User: The target is a general stress protein from Bacteroidota, possibly just one domain of it.

Target sequence: MNWNKLTSEEQLDGIRHESAQHPVLIFKHSTTCSISAMALSRMERNWNEQAGIKPYYLDLQANRSVSNKIANEFGVEHESPQVLLIRNGECVYDASHMAISFDGLRQAV

Starting minibinder: RSPAKRPFDRYYKLFTPNQRRFFDDFIRDFIRIYAGVPDDVDDDVVDEVVLSPSQMRRLKAAFVAFLEFLRDNPNNQ

A model of the two together, with the target as the first chain:
Amino acid sequence: MNWNKLTSEEQLDGIRHESAQHPVLIFKHSTTCSISAMALSRMERNWNEQAGIKPYYLDLQANRSVSNKIANEFGVEHESPQVLLIRNGECVYDASHMAISFDGLRQAV
Amino acid sequence: RSPAKRPFDRYYKLFTPNQRRFFDDFIRDFIRIYAGVPDDVDDDVVDEVVLSPSQMRRLKAAFVAFLEFLRDNPNNQ
Repeated sequence: MNWNKLTSEEQLDGIRHESAQHPVLIFKHSTTCSISAMALSRMERNWNEQAGIKPYYLDLQANRSVSNKIANEFGVEHESPQVLLIRNGECVYDASHMAISFDGLRQAV
Repeated sequence: RSPAKRPFDRYYKLFTPNQRRFFDDFIRDFIRIYAGVPDDVDDDVVDEVVLSPSQMRRLKAAFVAFLEFLRDNPNNQ
């Protein structure tokens, strides 16, 4: 699995645009949280490239402003860890904490 | 000893020191998230929280995910 790093607010415009071409995953990860590490590991283990989802990784410790902008622009209350699935510039699915799974993403595509 | 950790004592004895540290953090993070304990509460207070029966059932299910994590990450934790 090859993560694209989400490190700036400017990338969000690009994510909205490319989400018209393929579903985009934003994975909000906290590097200091064991639940987040477990969720990230499970996502990576079960990842299937044939689902056609482009994955972005957001380090919450390093990029709080990006996280705030995501919550505001997509209208999804912030959680940590959290995944958002973006299609056609909108969040069509989100899950947090132990509910995070690749199967949940696949079903929402 | 933290009440939430007691059902797992037999596994805890088999963990390495690093795995024990990760397990302790996992339990505390679980309590904060699922028992609604704010982040500004000291770990010592979190360690004393008694989970409800439904919260304990959820923790036991999450423990399976914890064991999978240890299997998948033998060098980290």

Expert: All structures and binding outcomes here are computed predictions, not assay measurements.

User: In the first trial, is the binder's Y12R variant going to bind worse?

Expert: Yes, it is predicted to bind worse. Neither side chain at this helix 1 position holds a target contact. Binder F22 loses target A37 while binder D29 gains a hydrogen bond to target S34, leaving no clear explanation. The starting design remains the current lead.

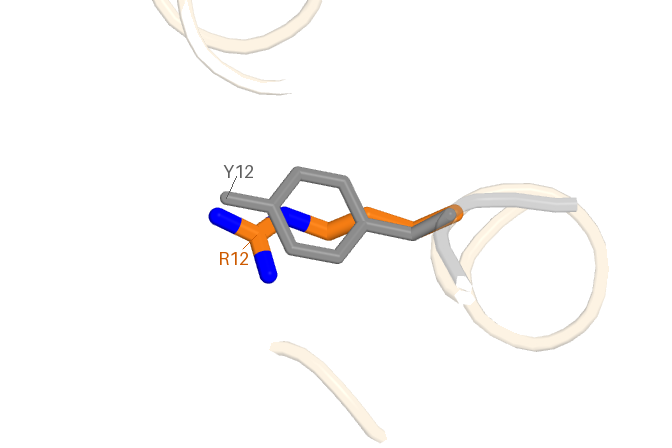
Y12R, with no target residue near enough to draw; close-ups show old side chains gray, new ones orange and target residues blue. Dashes in these pictures mark polar contacts in a single prediction; some don't hold up in repeat predictions, and the text doesn't count them.

User: What does D29G+I33V+Y34N+D72I do to affinity?

Expert: It sharply reduces predicted affinity, and no reliable pose emerges. In the lead, helix 2 residues D29, I33 and Y34 engage target S34, I35 and M98 respectively, while D72 in helix 4 forms a salt bridge with target R45. Removing charges and shrinking side chains together probably costs too much.

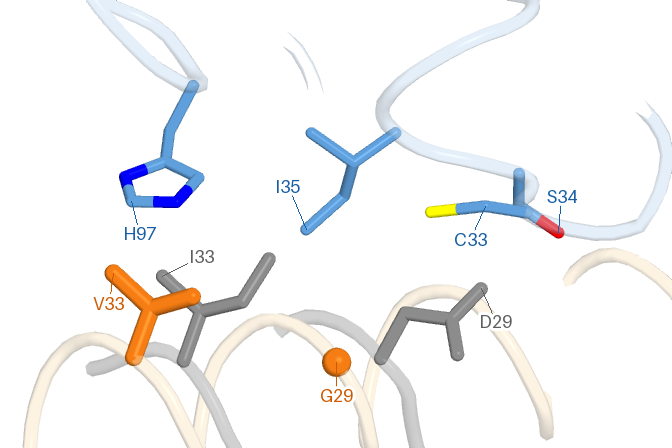
I33V and D29G near target C33, S34, I35 and H97.

User: What happens to binding in the F26Y+I33T+A62E variant?

Expert: Predicted binding falls steeply, with no dependable pose. Binder F26 rests on target I35 and M38, binder I33 on target I35 and H97, and binder A62 grazes target M38 and M98. Each substitution adds polarity beside a largely nonpolar surface, a plausible shared cause.

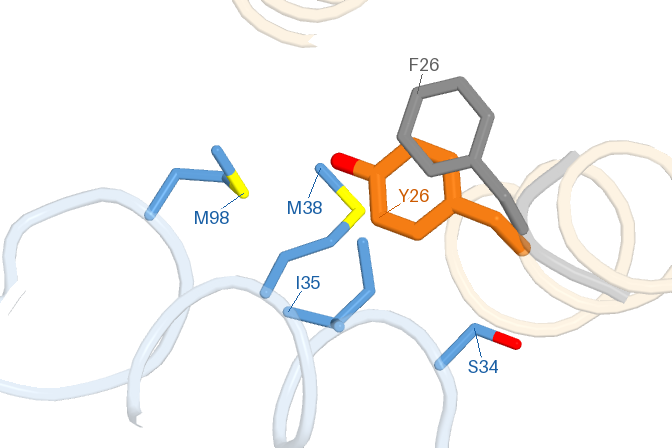
F26Y overlaid on the lead's pose, near target S34, I35, M38 and M98.

User: Would F22M+D29E+F66S+D72N hurt the binder's grip?

Expert: Yes, the modelled grip is far weaker and the pose uncertain. The set removes the F22 and F66 rings from target M38, lengthens the acid that bonds to target S34, and neutralizes a partner of target R45. Their effects cannot be separated.

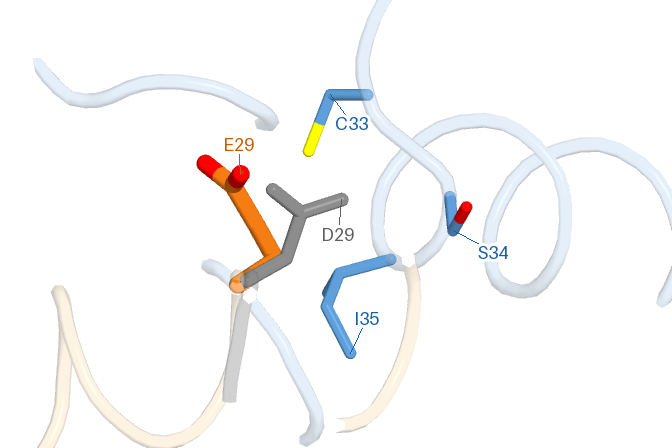
D29E overlaid on the lead's pose, near target C33, S34 and I35.

User: Suppose someone swaps in F22K. Is that an upgrade?

Expert: Yes, a predicted upgrade, and it becomes the current lead. F22 in helix 2 lies against target S34, A37 and M38, whereas lysine makes no lasting contact, so the ring appears dispensable. Binder D29 gains a hydrogen bond to target S34, but it also does with Y12R, so that alone cannot explain the gain.

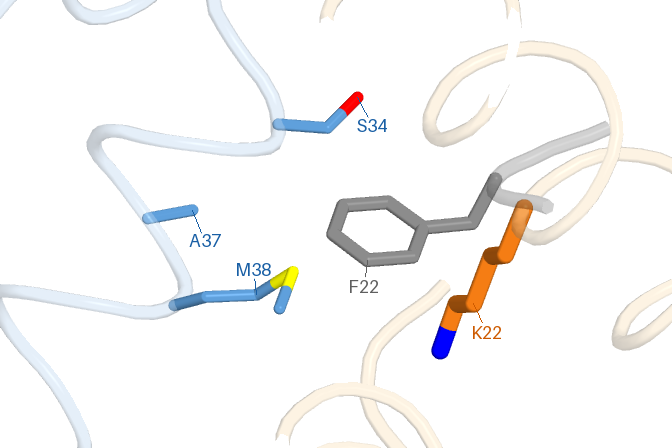
F22K near target S34, A37 and M38.

User: Is the R21K variant going to bind worse?

Expert: No, about equally in the prediction. This helix 2 position keeps its positive charge and stays off the target. The lead is unchanged.

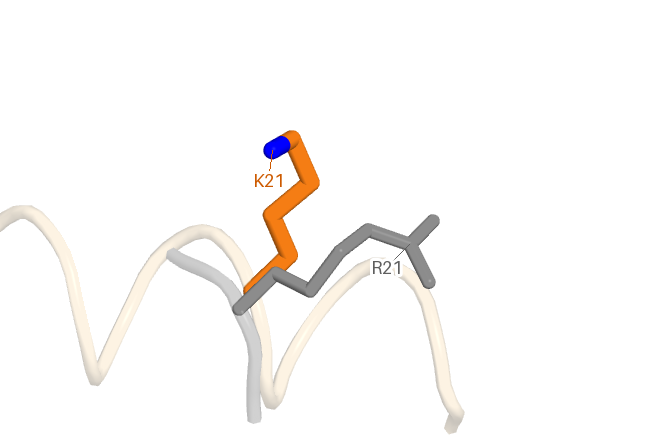
R21K, with no target residue near enough to draw.

User: What does V45D+A65D+N73H do to affinity?

Expert: It raises predicted affinity, and all three substitutions carry forward. A65 in helix 4 only brushes target M38, R42 and M98; aspartate fits against them and forms a salt bridge with R42. That charge pairing is the likeliest contributor, though it is not tested alone. Binder position 45 stays off the target, and N73H gives up a hydrogen bond to target S41.

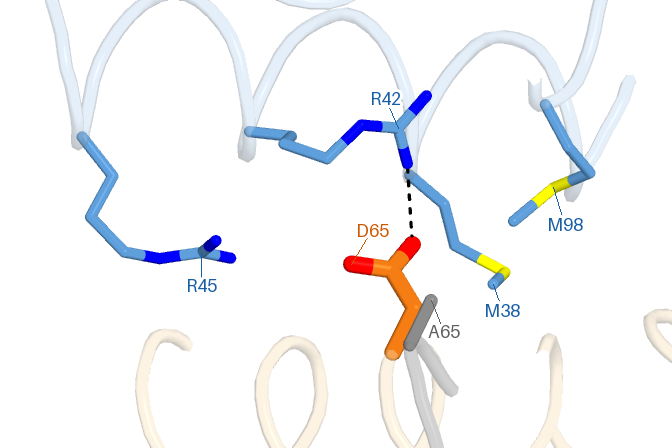
A65D near target M38, R42, R45 and M98.

User: What happens to binding with I33D+E68P+H73P?

Expert: It is expected to drop heavily, and no trustworthy pose remains. I33D puts a charge where the binder covers target I35. E68P removes a salt bridge to target R45 and may distort helix 4, while H73P alters a loop that just reaches target S41.

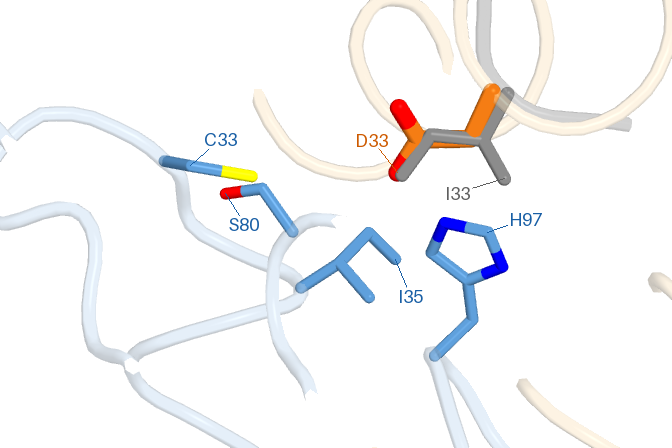
I33D near target C33, I35, S80 and H97.

User: Would S2N+N75D+N76D hurt the grip?

Expert: No, predicted binding holds steady. These terminal loop positions have no stable target contact before or after, and the lead stays as it is.

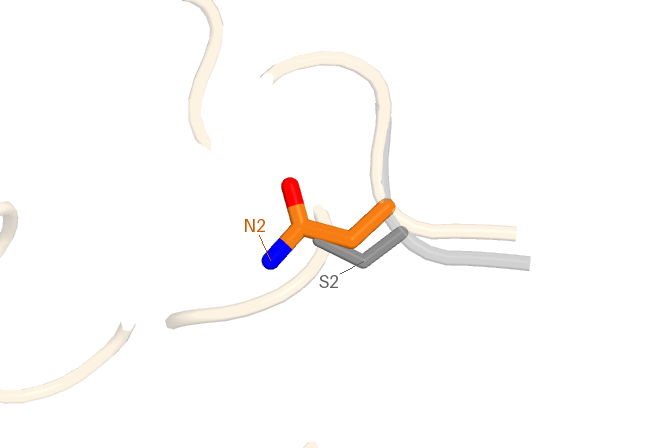
S2N, with no target residue near enough to draw.

User: Would swapping in F69L be an upgrade?

Expert: No, a large predicted downgrade. F69 in helix 4 spans target A37, M38 and S41. Leucine keeps A37 and M38 but loses S41, suggesting that the broad ring matters beyond simple hydrophobicity.

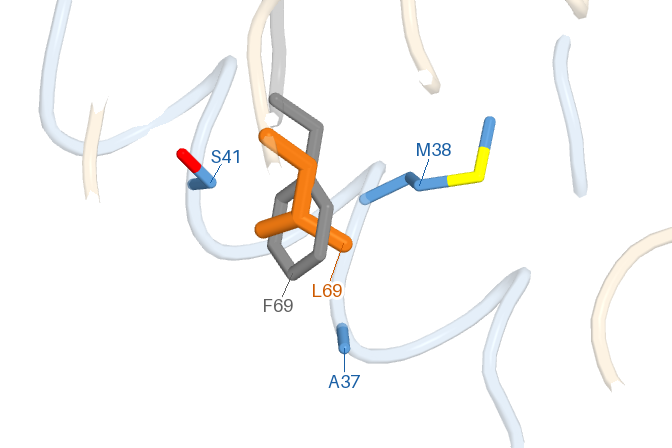
F69L near target A37, M38 and S41.

User: Is the P53R variant going to bind worse?

Expert: No, the prediction is about level, so the lead stands. Position 53 in helix 4 is off the interface either way. Binder D25 and F26 gain backbone hydrogen bonds to target S34 while binder D29 loses its packing there, with no evident net benefit.

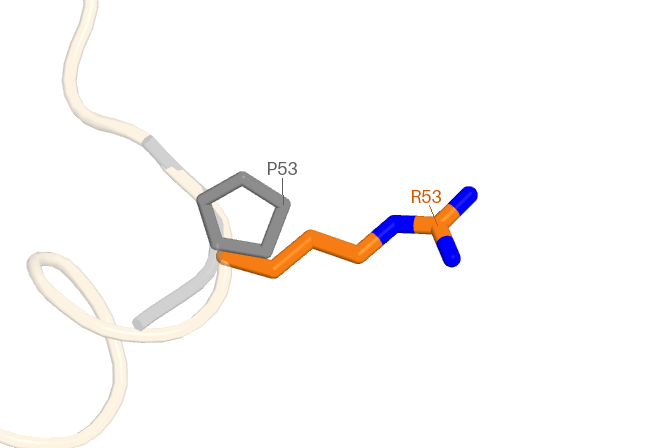
P53R, with no target residue near enough to draw.

User: What does F69H do to affinity?

Expert: It greatly reduces computed affinity, leaving no reliable pose. Histidine is aromatic but smaller and more polar. Together with F69L, this suggests that target A37, M38 and S41 need a ring both large and nonpolar.

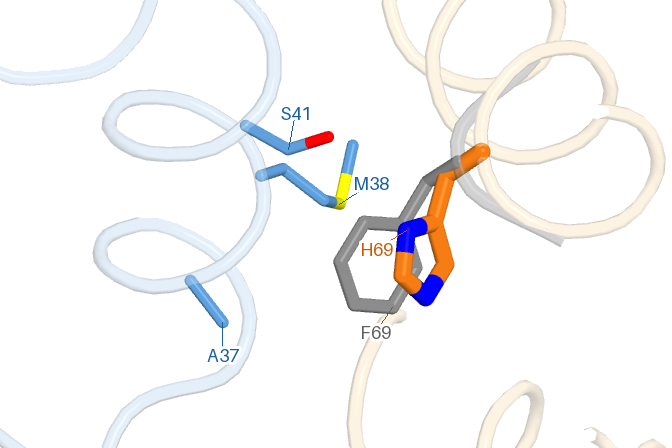
F69H overlaid on the lead's pose, near target A37, M38 and S41.

User: What happens to binding in the F66R variant?

Expert: Predicted binding plunges, and the pose is unresolved. F66 in helix 4 presses on target M38. A charged arginine probably suits that methionine poorly and may also disturb the binder's own packing.

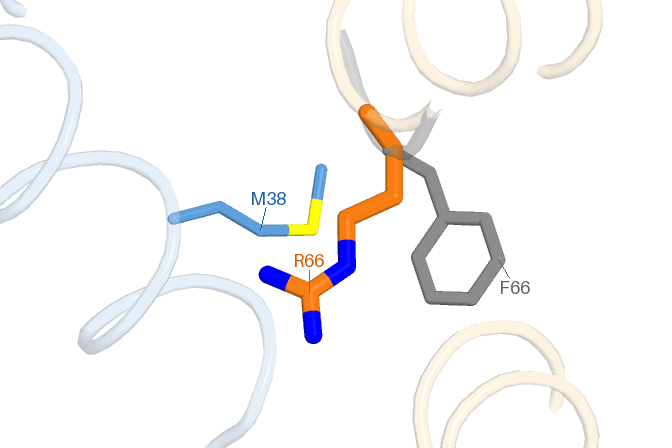
F66R overlaid on the lead's pose, near target M38.

User: Would F30L+D65E+F69Y hurt the grip?

Expert: Yes, severely in the prediction, with no settled pose. Binder F30 only skims target I35. The other substitutions lengthen the acid paired with target R42 and add a hydroxyl to the sensitive ring at 69; either could spoil a close fit.

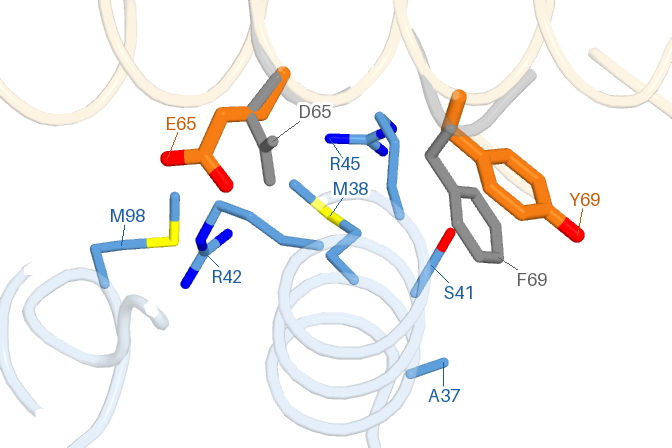
D65E and F69Y overlaid on the lead's pose, near target A37, M38, S41, R42, R45 and M98.

User: Suppose someone swaps in K22Q+D29F+D65W+E68Q. Is that an upgrade?

Expert: No, a major predicted downgrade, without a credible pose. Binder K22 hardly reaches the target, but the three replaced acids bond to target S34, R42 and R45. Losing them while adding bulky rings plausibly disrupts both helices' contacts.

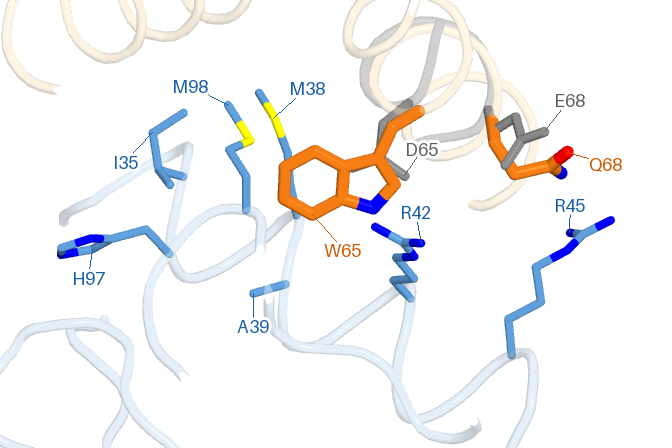
D65W and E68Q near target residues including M38, R42, R45 and M98.

User: Is the L14Y+P53R+V64P+N75D variant going to bind worse?

Expert: No, it is predicted to bind better and becomes the current lead. None of these positions holds a target contact, so the effect is presumably indirect. Binder D65 now pairs with target R45 as well as R42, binder E68 loses its bridge to R45, and binder R71 no longer sits near that like charge. The backbone bonds to target S34 seen with P53R return. No single substitution can take the credit.

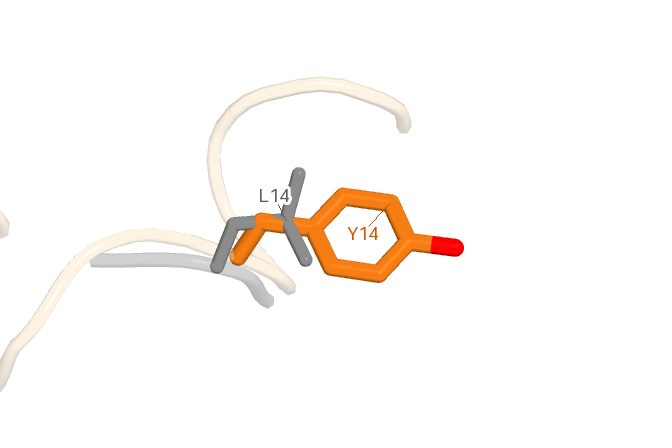
L14Y, with no target residue near enough to draw.

User: What does D25H+D29I+F69S do to affinity?

Expert: It cuts predicted affinity sharply, and the binder docks differently. Binder positions 25 and 29 leave target S34, with histidine moving to target M98 and isoleucine to target M38, R42 and M98. Serine at 69 ends up against target H97. These contacts apparently cannot replace the original hydrogen bonds and ring packing.

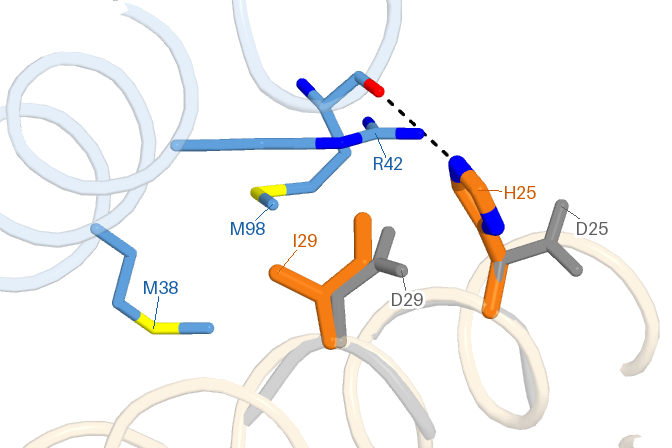
D29I and D25H near target M38, R42 and M98, with the old binder laid onto the variant's pose.

User: What happens to binding with F26I+F66L+F69Y?

Expert: It is expected to fall a long way, and the pose is doubtful. All three phenylalanines surround target M38, so shrinking two and making the third more polar probably breaks up that cluster.

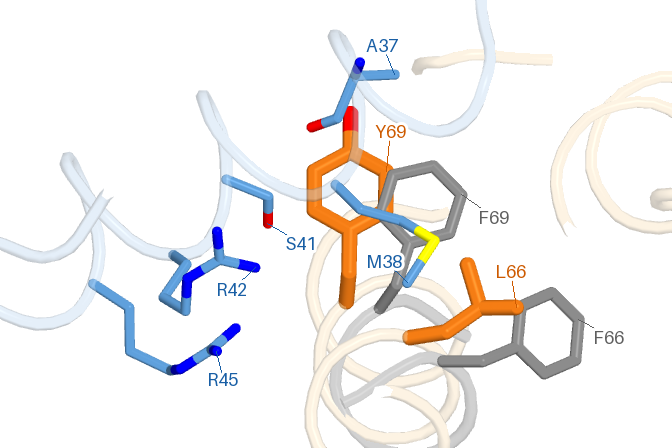
F69Y and F66L overlaid on the lead's pose, near target A37, M38, S41, R42 and R45.

User: Would Y34F+A62E+D65Y+F69Y hurt the grip?

Expert: Yes, the modelled grip weakens greatly. Y34F loses the hydrogen bond to target M98's backbone, and D65Y loses the salt bridges to target R42 and R45. Binder E62 and E68 pair with those arginines instead, and Y69 keeps the ring's contacts, but this apparently does not compensate. The lead is retained.

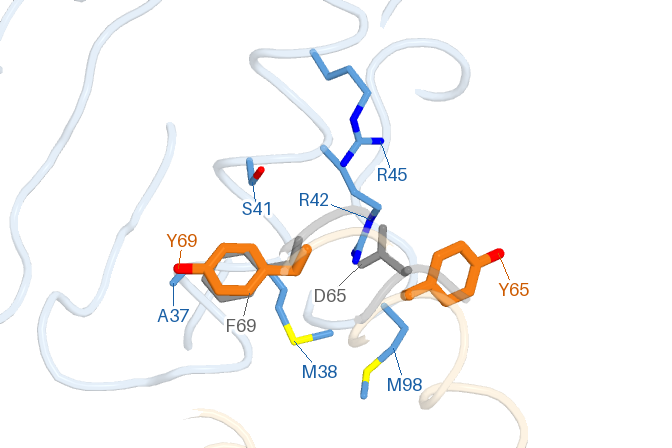
F69Y and D65Y near target A37, M38, S41, R42, R45 and M98.

User: Which design is best overall, and what does this target want?

Expert: The best carries L14Y+F22K+V45D+P53R+V64P+A65D+N73H+N75D. It has a confidently modelled interface and is predicted to bind far better than the start.

Final sequence: RSPAKRPFDRYYKYFTPNQRRKFDDFIRDFIRIYAGVPDDVDDDDVDEVVLSRSQMRRLKAAFPDFLEFLRDHPDNQ

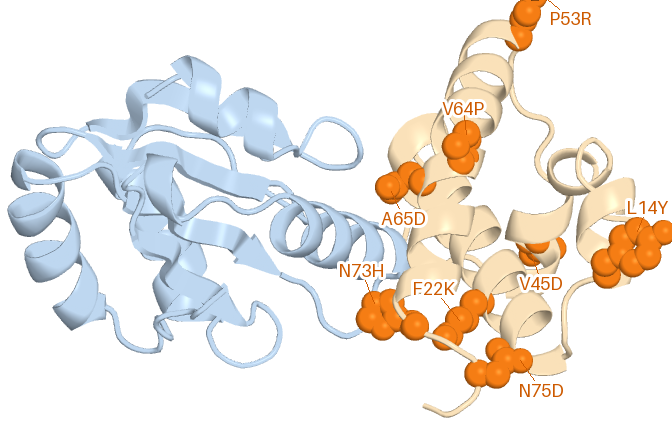
The final complex, with the target pale blue, the binder pale orange and substituted side chains as orange spheres.

The predictions favor phenylalanines at binder positions 26, 66 and 69 around target M38, with single substitutions supporting 66 and 69 most directly. On helix 2, they favor I33 against target I35 and H97, Y34 bonding to target M98's backbone, and D29 bonding to target S34 alongside the backbone of binder residues 25 and 26. On helix 4, they favor aspartates at 65 and 72 facing target R42 and R45. These latter preferences rest on combined substitutions and are less certain.

Binder position 22 does better in the predictions with lysine than phenylalanine, and several positions off the interface tolerate change. What the predictions disfavor is shrinking the central rings, adding polarity or charge to the nonpolar cluster, and replacing the bonding aspartates with bulky hydrophobic side chains.